The target is a FeoA domain protein from the Terrabacteria group.

Target sequence: MPLSMVSEGSEVEVARITGKTETRKHLENLGFVQGAKVKVLSEVNGDLIVVVKGVRVAIGKDMANKIMI

Starting antibody Fv, with heavy and light chains each numbered sequentially: VH: EVQLVESGPALVKPTQTLTLTCSFSGFSLSTDGLGVSWIRQPPGKALEWLALIFGYDGEDYITYSSSLKTRLTISKDTSKSQVVLTMTNMDPVDTATYYCARLSHDPDRMALAFDLWGRGTLVTVSS VL: QPVLTQPPSASGTPGQRVTISCSGSSSNVRSSKVSWYQQVPGTAPKLLIYGNSYRASGVPDRFSGSKSATSASLAISGLQSEDEADYYCAAQDSSSLLVFVFGGGTKLTVL

Backbone model:
């Protein structure tokens, strides 16, 4: 299921990235690689605020819908 | 013209297994972000969520109410546009109207909702 | 005992504003988005509000939803006789993925 369906406060593990190669590479550069732990902190202005590799990252709905857990 | 219709027996004896079918039209469970859920309502009482089968990115997700998990099985037949619920060891307290409902993901709002409901089918469990 | 607590009943007169609360916990109402359903007696439930505050298609704008911490609220302004129904909140439970819980329901009477 996509990261966009994960409850606030949950920690999950990235299974894969869907979508085009450009999108996958962009998300991988932000730290969303297979096996990476992601903690969902909050949603602000339609963006999901998460922690990945110890860094807080804001990701939009289009990206959150492509990160499979 | 999106619809769901529940079918199954109106009367079941205690200890028997209930099998309910949800026949749906106007959508496909192969579409990402759609699922079918079963929800029941005893006469004069609250709604109770039972089970879900939900599809995303070529994978199916099946979930159950924790209190009823050992008695429930949900499955789909995509070629028939049907979802089937089986509930074992029926008891008079299981007398309820059983609804099937579509769970839909709004990707823009990152939200899930039961956006379409069947009319329900009453199942009475009596000796 | 329902996981989400709603008042068993509410009432108002035509034209008034009424609110219905949905009290949950950090594992459901706080951590996920709330949806609201209307059930007219003898009929199936119908989606009113999802994502805490978004109206479903065809729902009049006198229905509104909000959420703060572990509590959600459905507000009905300009109350009408056809609003007499049962109202249920629902949320995901963060103990497992794609697991749902409903409130106990509120019977709204229009006087």
């Amino acid at each position: 299921m996509p990261l966009s369906m994960v409850s606030e406060g949950s920690e999950v593990e990235v299974a894969r990235i869907t979508g085009k190669t450009e999108t996958r590479k962009h998300l991988e550069n932000l730290g969303f690689v297979q096996g990476a732990k992601v903690k969902v902190l909050s949603e602000v202005n339609g963006d999901l605020i998460v922690v990945v590799k110890g860094v807080r990252v804001a990701i939009g709905k289009d990206m959150a819908n492509k990160i499979m857990i | 013209e999106v619809q769901l219709v529940e079918s199954g027996p109106a009367l079941v004896k205690p200890t028997q297994t209930l099998t309910l079918t949800c026949s749906f039209s106007g959508f496909s469970l192969s579409t990402d972000g759609l699922g079918v859920s079963w929800i029941r309502q005893p006469p004069g009482k609250a709604l109770e969520w039972l089970a879900l089968i939900f599809g995303y990115d070529g994978e199916d997700y099946i979930t159950y109410s924790s209190s009823l998990k050992t008695r429930l099985t949900i499955s789909k037949d995509t070629s028939k546009s049907q979802v089937v619920l089986t509930m074992t060891n029926m008891d008079p307290v299981d007398t309820a109207t059983y609804y099937c409902a579509r769970l839909s993901h709004d990707p823009d709002r990152m939200a899930l909702a039961f956006d379409l409901w069947g009319r329900g089918t009453l199942v009475t469990v009596s000796s | 005992q329902p996981v989400l607590t709603q008042p068993p009943s509410a009432s108002g007169t035509p034209g008034q504003r009424v609110t219905i609360s949905c009290s949950g916990s950090s594992s459901n109402v706080r951590s996920s988005k709330v949806s609201w359903y209307q059930q007219v007696p003898g009929t199936a439930p119908k989606l009113l509000i999802y994502g805490n505050s978004y109206r479903a298609s065809g729902v009049p704008d006198r229905f509104s939803g909000s959420k703060s911490a572990t509590s959600a609220s459905l507000a009905i302004s300009g109350l009408q006789s056809e609003d007499e129904a049962d109202y249920y909140c629902a949320a995901q439970d963060s103990s497992s993925l794609l697991v749902f819980v409903f409130g106990g329901g509120t019977k709204l009477t229009v006087l």

All the structures and binding effects that follow come from computation, not from measurement.

What happens when heavy CDR-H3 changes from H to F at position 105? The modelled interface improves, and this variant becomes the reference. H105 lay against the target's M5, whereas F105 reaches both M5 and S4, and heavy D57 gains a contact with target M68. A nonpolar ring plausibly suits the greasy methionine side chain better than a polar imidazole does.

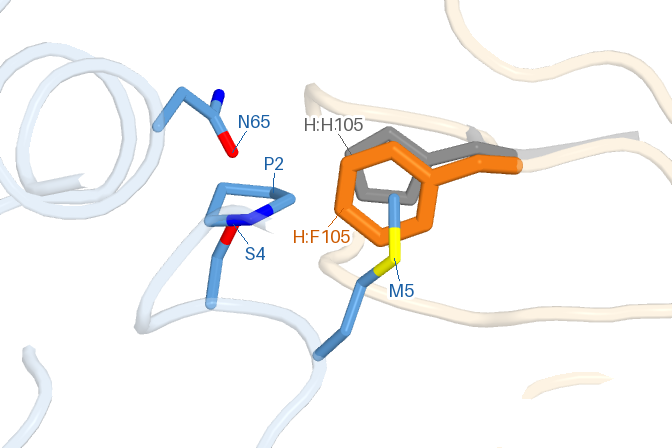
Heavy H to F at position 105 beside P2, S4, M5 and N65, with the old side chain gray, the new one orange and target residues blue. Each close-up shows one of several predicted models, with close polar atoms joined by dashes; a bond that most other predictions lack is treated as absent in the text.

What if the same heavy site goes from F to S at position 105? The mutation is predicted to be tolerated, with no real gain, so F stays. Serine touches target M5 but not S4. Heavy F54 and Y56 lose M5, and Y56 also loses a hydrogen bond to the backbone of target N65. Meanwhile, heavy Y61 bonds to the backbone of target I69, and light L97 reaches target V6 and V12. These gains may offset the losses, so bulk at 105 is not the only workable arrangement.

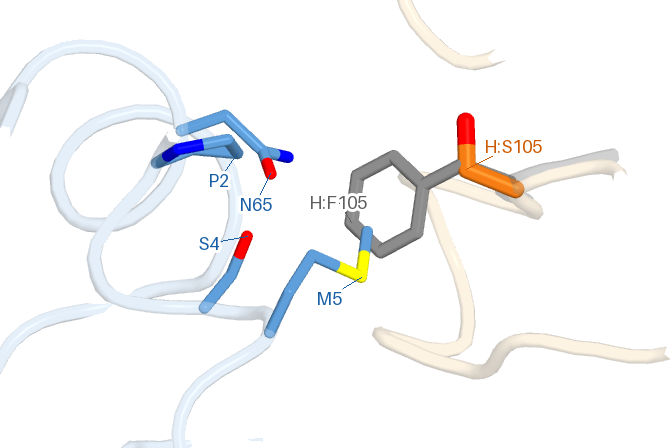
Heavy F to S at position 105, with target P2, S4, M5 and N65.

How does heavy CDR-H2 respond to Y to W at position 56? This mutation is expected to reduce affinity and is dropped. Tryptophan covers the same target residues, P2, M5 and M68, but lacks tyrosine's hydrogen bond to the N65 backbone. Since the previous variant lost that bond at no net cost, the fit of the larger ring may matter too.

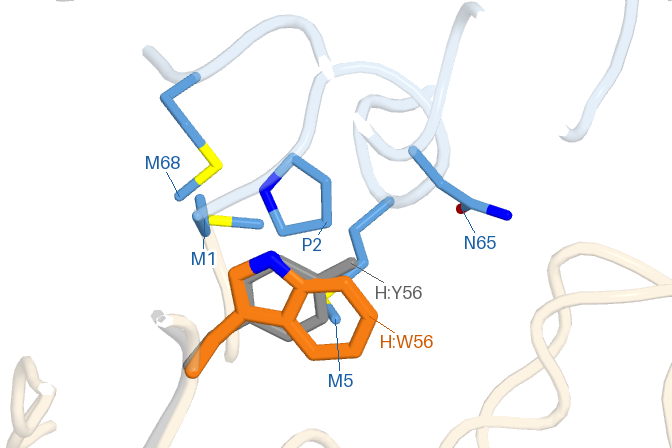
Heavy Y to W at position 56, shown with target M1, P2, M5, N65 and M68.

What comes of pairing heavy D to P at position 108 with light S to G at position 94, both in the third CDRs? The modelled interface deteriorates sharply, and neither is kept. Heavy D108 rested against target K61, close to the like charge of D62; proline removes that charge and makes a backbone hydrogen bond to K61. Light S94 only grazed target S7 and S10, while glycine bonds to S10 through its backbone. Light L97 gains target V6, and heavy Y56 loses its N65 bond. These contacts hardly explain so large a decline. Proline restricts a backbone and glycine loosens it, so altered loop shape is a possible cause.

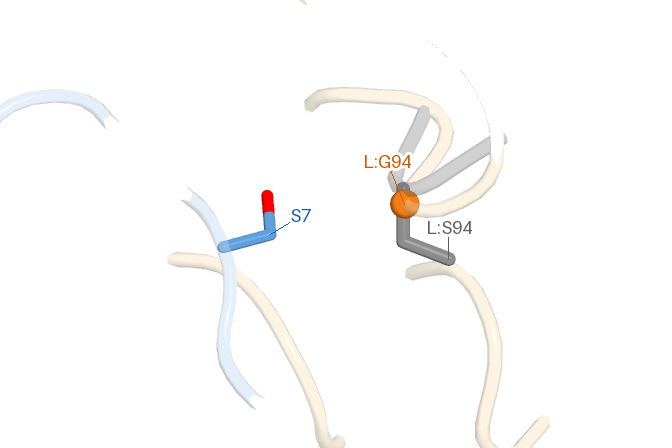
Light S to G at position 94, near target S7.

And heavy Y to I at position 61, in CDR-H2? The modelled interface is essentially unchanged in quality, and the reference stands. Tyrosine both leaned on target M1 and hydrogen-bonded to its backbone. Isoleucine keeps only the nonpolar contact, and heavy Y56 again loses its bond to N65. Hydrophobic cover of M1 appears to be enough here.

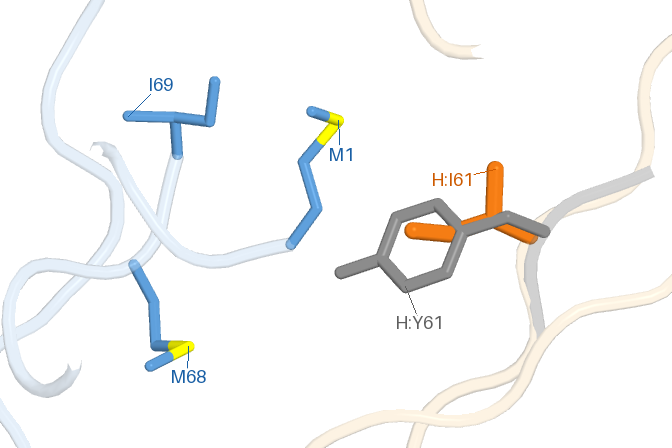
Heavy Y to I at position 61, with target M1, M68 and I69.

What does light CDR-L3 make of L to Y at position 98? The mutation is predicted to be damaging, so leucine remains. Leucine touched target M1, and tyrosine extends to M5 as well. However, heavy F105 loses target S4, and light S31 no longer nestles against target E8. The bigger side chain may win its extra contact by displacing other parts of the interface.

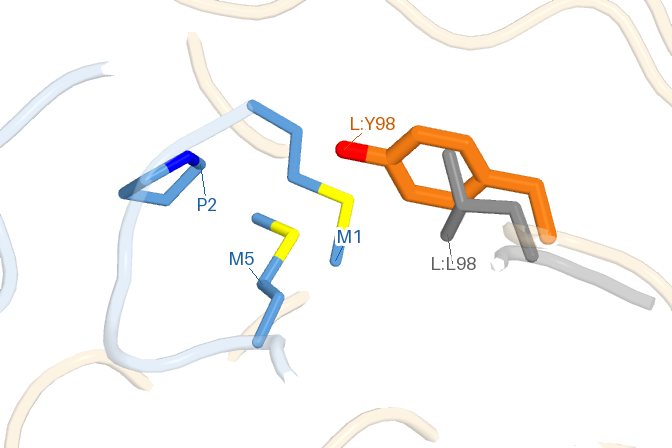
Light L to Y at position 98, alongside target M1, P2 and M5.

Suppose the heavy chain takes both D to E at position 57 and F to H at position 105? The modelled interface deteriorates, and the pair is set aside. D57 formed a salt bridge with target R16. Glutamate loses it despite carrying the same charge, although it keeps the backbone hydrogen bond to R16 and the M68 contact, and adds T18. H105 holds target M5 but gives up S4. Either mutation could be responsible.

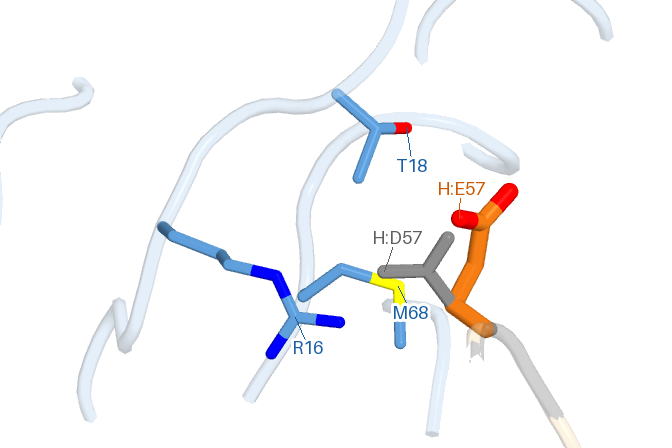
Heavy D to E at position 57, with target R16, T18 and M68.

What about heavy E to D at position 59, in CDR-H2, together with heavy M to N at position 110, in CDR-H3? The combination is expected to reduce affinity greatly and is not carried forward. D59 preserves the salt bridge to target R16. M110, however, stretched across target S4, E43 and K61, and asparagine retains only E43 while adding a hydrogen bond to the G46 backbone. Heavy Y56 and P107 both lose their bonds to target N65, and light S31 loses its side contact with E8. The short, polar replacement for methionine is the likelier culprit, though it is not tested alone.

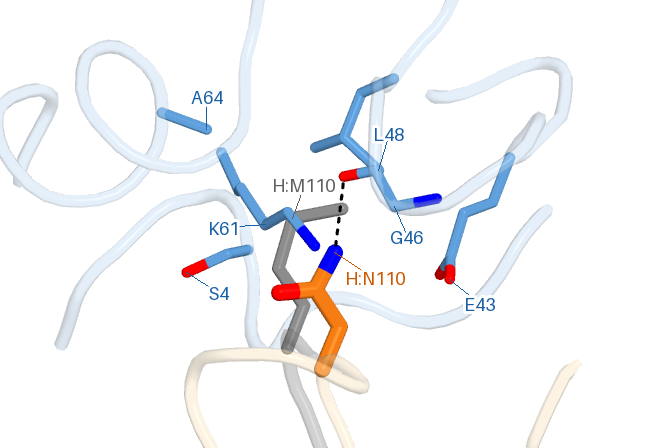
Heavy M to N at position 110, among target S4, E43, G46, L48, K61 and A64.

How does heavy D to Y at position 57 fare? It is predicted to be damaging, and aspartate is retained. Tyrosine keeps the backbone hydrogen bond to target R16 and lies against T18 and M68, but a neutral ring cannot form the salt bridge. With no second mutation involved, this suggests that pairing with R16 is worth more than added surface contact.

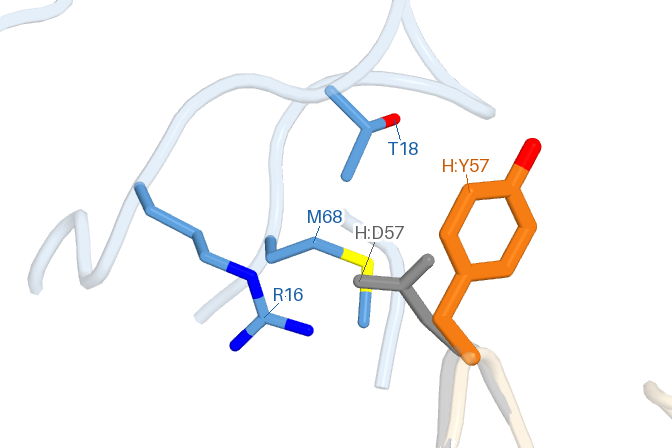
Heavy D to Y at position 57, next to target R16, T18 and M68.

What follows from heavy Y to T at position 56 combined with heavy F to I at position 105? Affinity is expected to fall, so the reference holds. Threonine merely brushes target M1, abandoning tyrosine's contacts with P2, M5 and M68 and its bond to N65. I105 keeps M5 and trades S4 for P2. Heavy F54 shifts from M5 to M1, heavy D57 loses M68, and heavy E59 loses its R16 salt bridge, while heavy D108 gains a backbone bond to K61. CDR-H2 seems to lose its seating without the tyrosine, but isoleucine may contribute too.

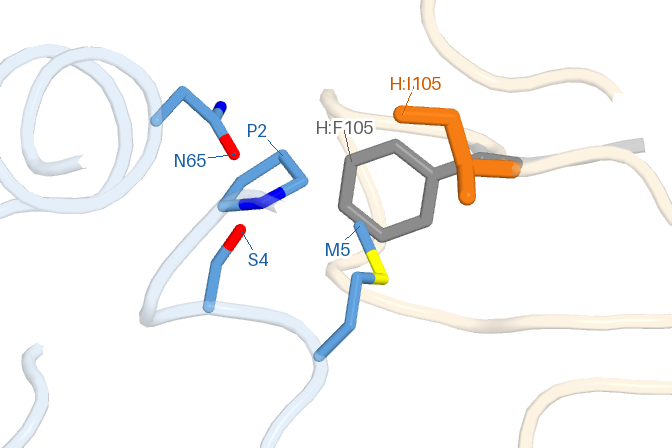
Heavy F to I at position 105, with target P2, S4, M5 and N65.

Where does heavy E to D at position 59 lead when paired with light S to K at position 95, in CDR-L3? The pair is predicted to be advantageous, and both mutations enter the new reference. D59 bridges to target R16 just as glutamate did, and neither serine nor lysine at light 95 has a lasting target contact. The contacts therefore do not explain the gain, and neither mutation can claim it alone. The result does strengthen the suspicion that heavy N110 caused the earlier decline involving D59.

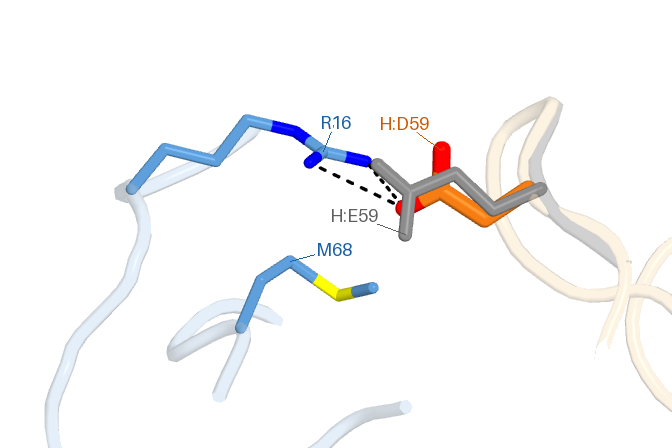
Heavy E to D at position 59, near target R16 and M68.

What is the effect of heavy F to D at position 105 plus light L to V at position 97? The modelled interface deteriorates badly, and both are discarded. D105 loses target S4 and places a charge against nonpolar M5. Light L97 spanned target M1 and V6, but the shorter valine reaches only M1. Heavy Y56 and P107 lose their N65 bonds, and heavy D108 swaps its side contact with K61 for a backbone bond. The cost of shielding a carboxylate from water beside methionine is a plausible cause, though the mutations are not separated.

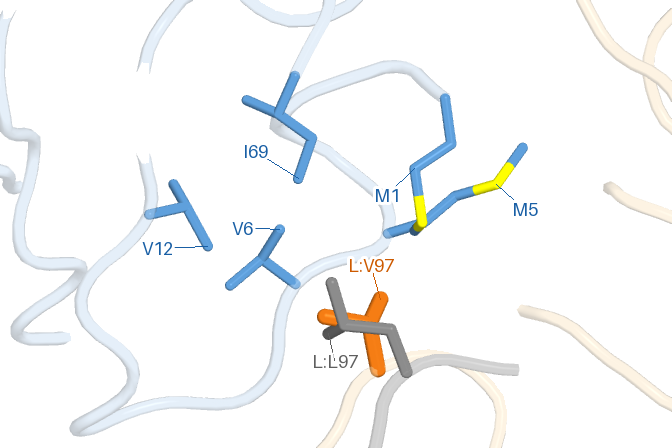
Light L to V at position 97, with target M1, M5, V6, V12 and I69.

Does light D to S at position 93, in CDR-L3, make a difference? It is predicted to be tolerated without benefit, leaving the reference as it is. Both side chains only skim target S7, so this charge appears to matter little.

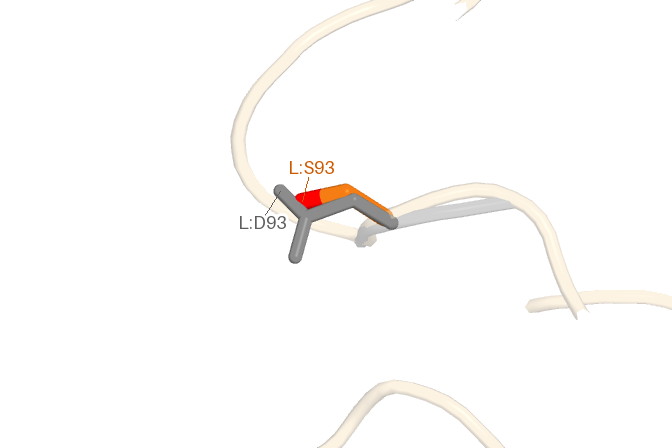
Light D to S at position 93, with no target residue close enough to be drawn.

And light L to P at position 97? Little change in affinity is expected, and leucine stays. Proline keeps target M1 but loses V6, and light S31 loses its side contact with E8. The V6 contact thus looks dispensable, which points toward heavy D105 as the larger problem in the variant that carried light V97.

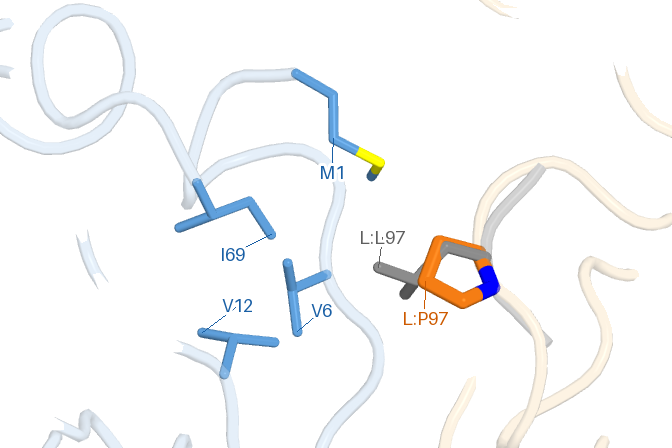
Light L to P at position 97, beside target M1, V6, V12 and I69.

What does heavy F to H at position 105 do by itself in the current reference? The modelled interface deteriorates, so phenylalanine is kept. Histidine touches target M5 but not S4, and heavy M110 loses a contact with target L48. This mirrors the first variant and could account for the decline when H105 accompanied heavy E57. Since serine was tolerated without reaching S4, the trouble may lie in fitting a bulky polar ring beside M5.

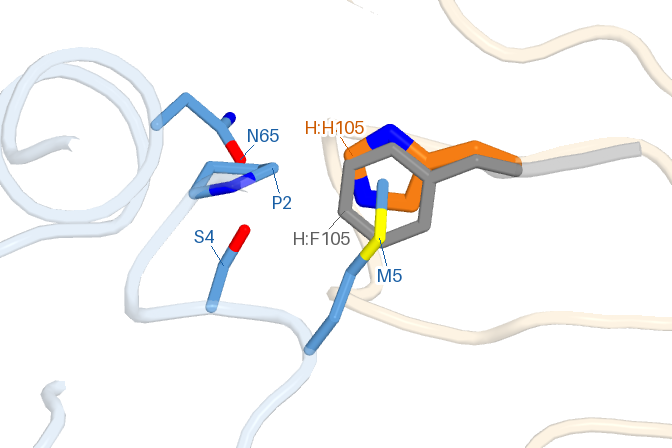
Heavy F to H at position 105, with target P2, S4, M5 and N65.

How do heavy D to N at position 57 and light S to G at position 32, in CDR-L1, work together? They are predicted to be damaging, and neither is adopted. Asparagine nearly matches aspartate in shape and keeps the target T18 and M68 contacts and the backbone bond to R16, but it loses the salt bridge. Glycine removes the hydrogen bond from light S32 to target S7. Both losses may count, and the first is shared by every replacement tried at heavy 57.

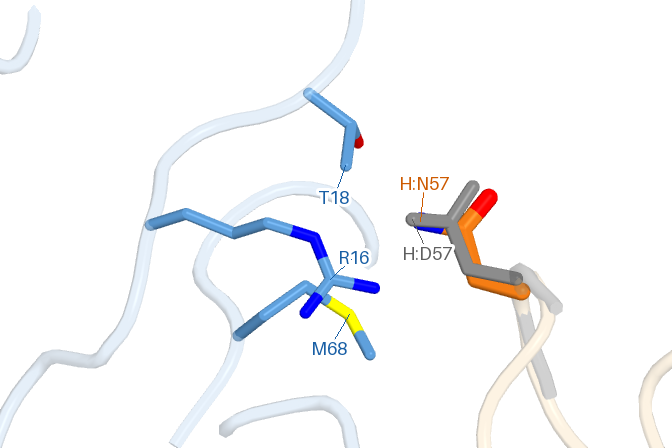
Heavy D to N at position 57, shown with target R16, T18 and M68.

What results from heavy F to L at position 54, in CDR-H2, with heavy L to F at position 112, in CDR-H3? This variant is expected to enhance affinity and becomes the reference. Both positions touch target M5 before and after, so the aromatic ring effectively changes places around that methionine. A snugger fit is a reasonable inference, though the contacts do not show it or single out either mutation. The gain comes even though heavy D57 loses its backbone bond to R16 and heavy D108 sits close to the like charge of target D62.

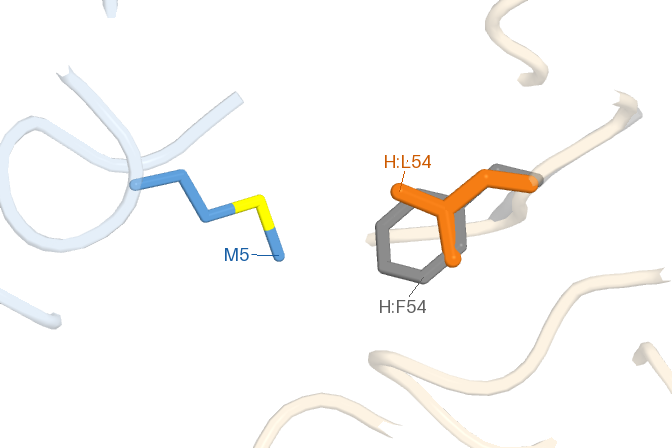
Heavy F to L at position 54, beside target M5.

That last variant is the best overall, with a confidently modelled interface predicted to be far better than the starting one. It carries heavy L54, D59, F105 and F112, and light K95.

Final sequence: VH: EVQLVESGPALVKPTQTLTLTCSFSGFSLSTDGLGVSWIRQPPGKALEWLALILGYDGDDYITYSSSLKTRLTISKDTSKSQVVLTMTNMDPVDTATYYCARLSFDPDRMAFAFDLWGRGTLVTVSS VL: QPVLTQPPSASGTPGQRVTISCSGSSSNVRSSKVSWYQQVPGTAPKLLIYGNSYRASGVPDRFSGSKSATSASLAISGLQSEDEADYYCAAQDSKSLLVFVFGGGTKLTVL

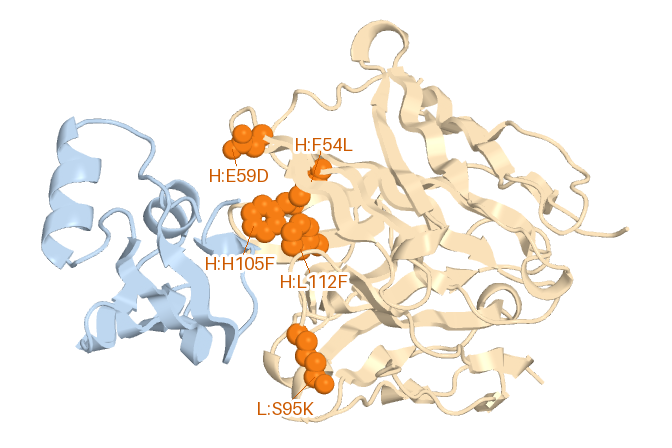
The whole final complex, with the target pale blue, the binder pale orange and side chains that differ from the start as orange spheres.

So what does this target want from a binder? The predictions favor, above all, a hydrophobic enclosure for its M5, supplied by heavy L54, Y56, F105 and F112. Tyrosine is the best residue tried at heavy 56, where it also covers target P2 and M68 and bonds to the N65 backbone. Target M1 takes nonpolar cover from heavy Y61 and light L97 and L98, with some latitude at heavy 61 and light 97.

Around that core, the models favor acids facing target R16, particularly aspartate at heavy 57, supported by heavy D59. A long, flexible, nonpolar side chain at heavy 110 appears to suit the surface formed by target S4, E43, L48 and K61. The salt bridge from light K33 to target E43, and the backbone bonds from heavy P107 to N65 and light S31 to E8, are present in both the starting and final models, though those positions are never mutated.

The predictions argue against histidine at heavy 105, a larger ring at heavy 56, tyrosine at light 98 and giving up the salt bridge at heavy 57. Less certainly, because these mutations come only in pairs, they disfavor a negative charge at heavy 105, a short polar residue at heavy 110, and proline at heavy 108 together with glycine at light 94.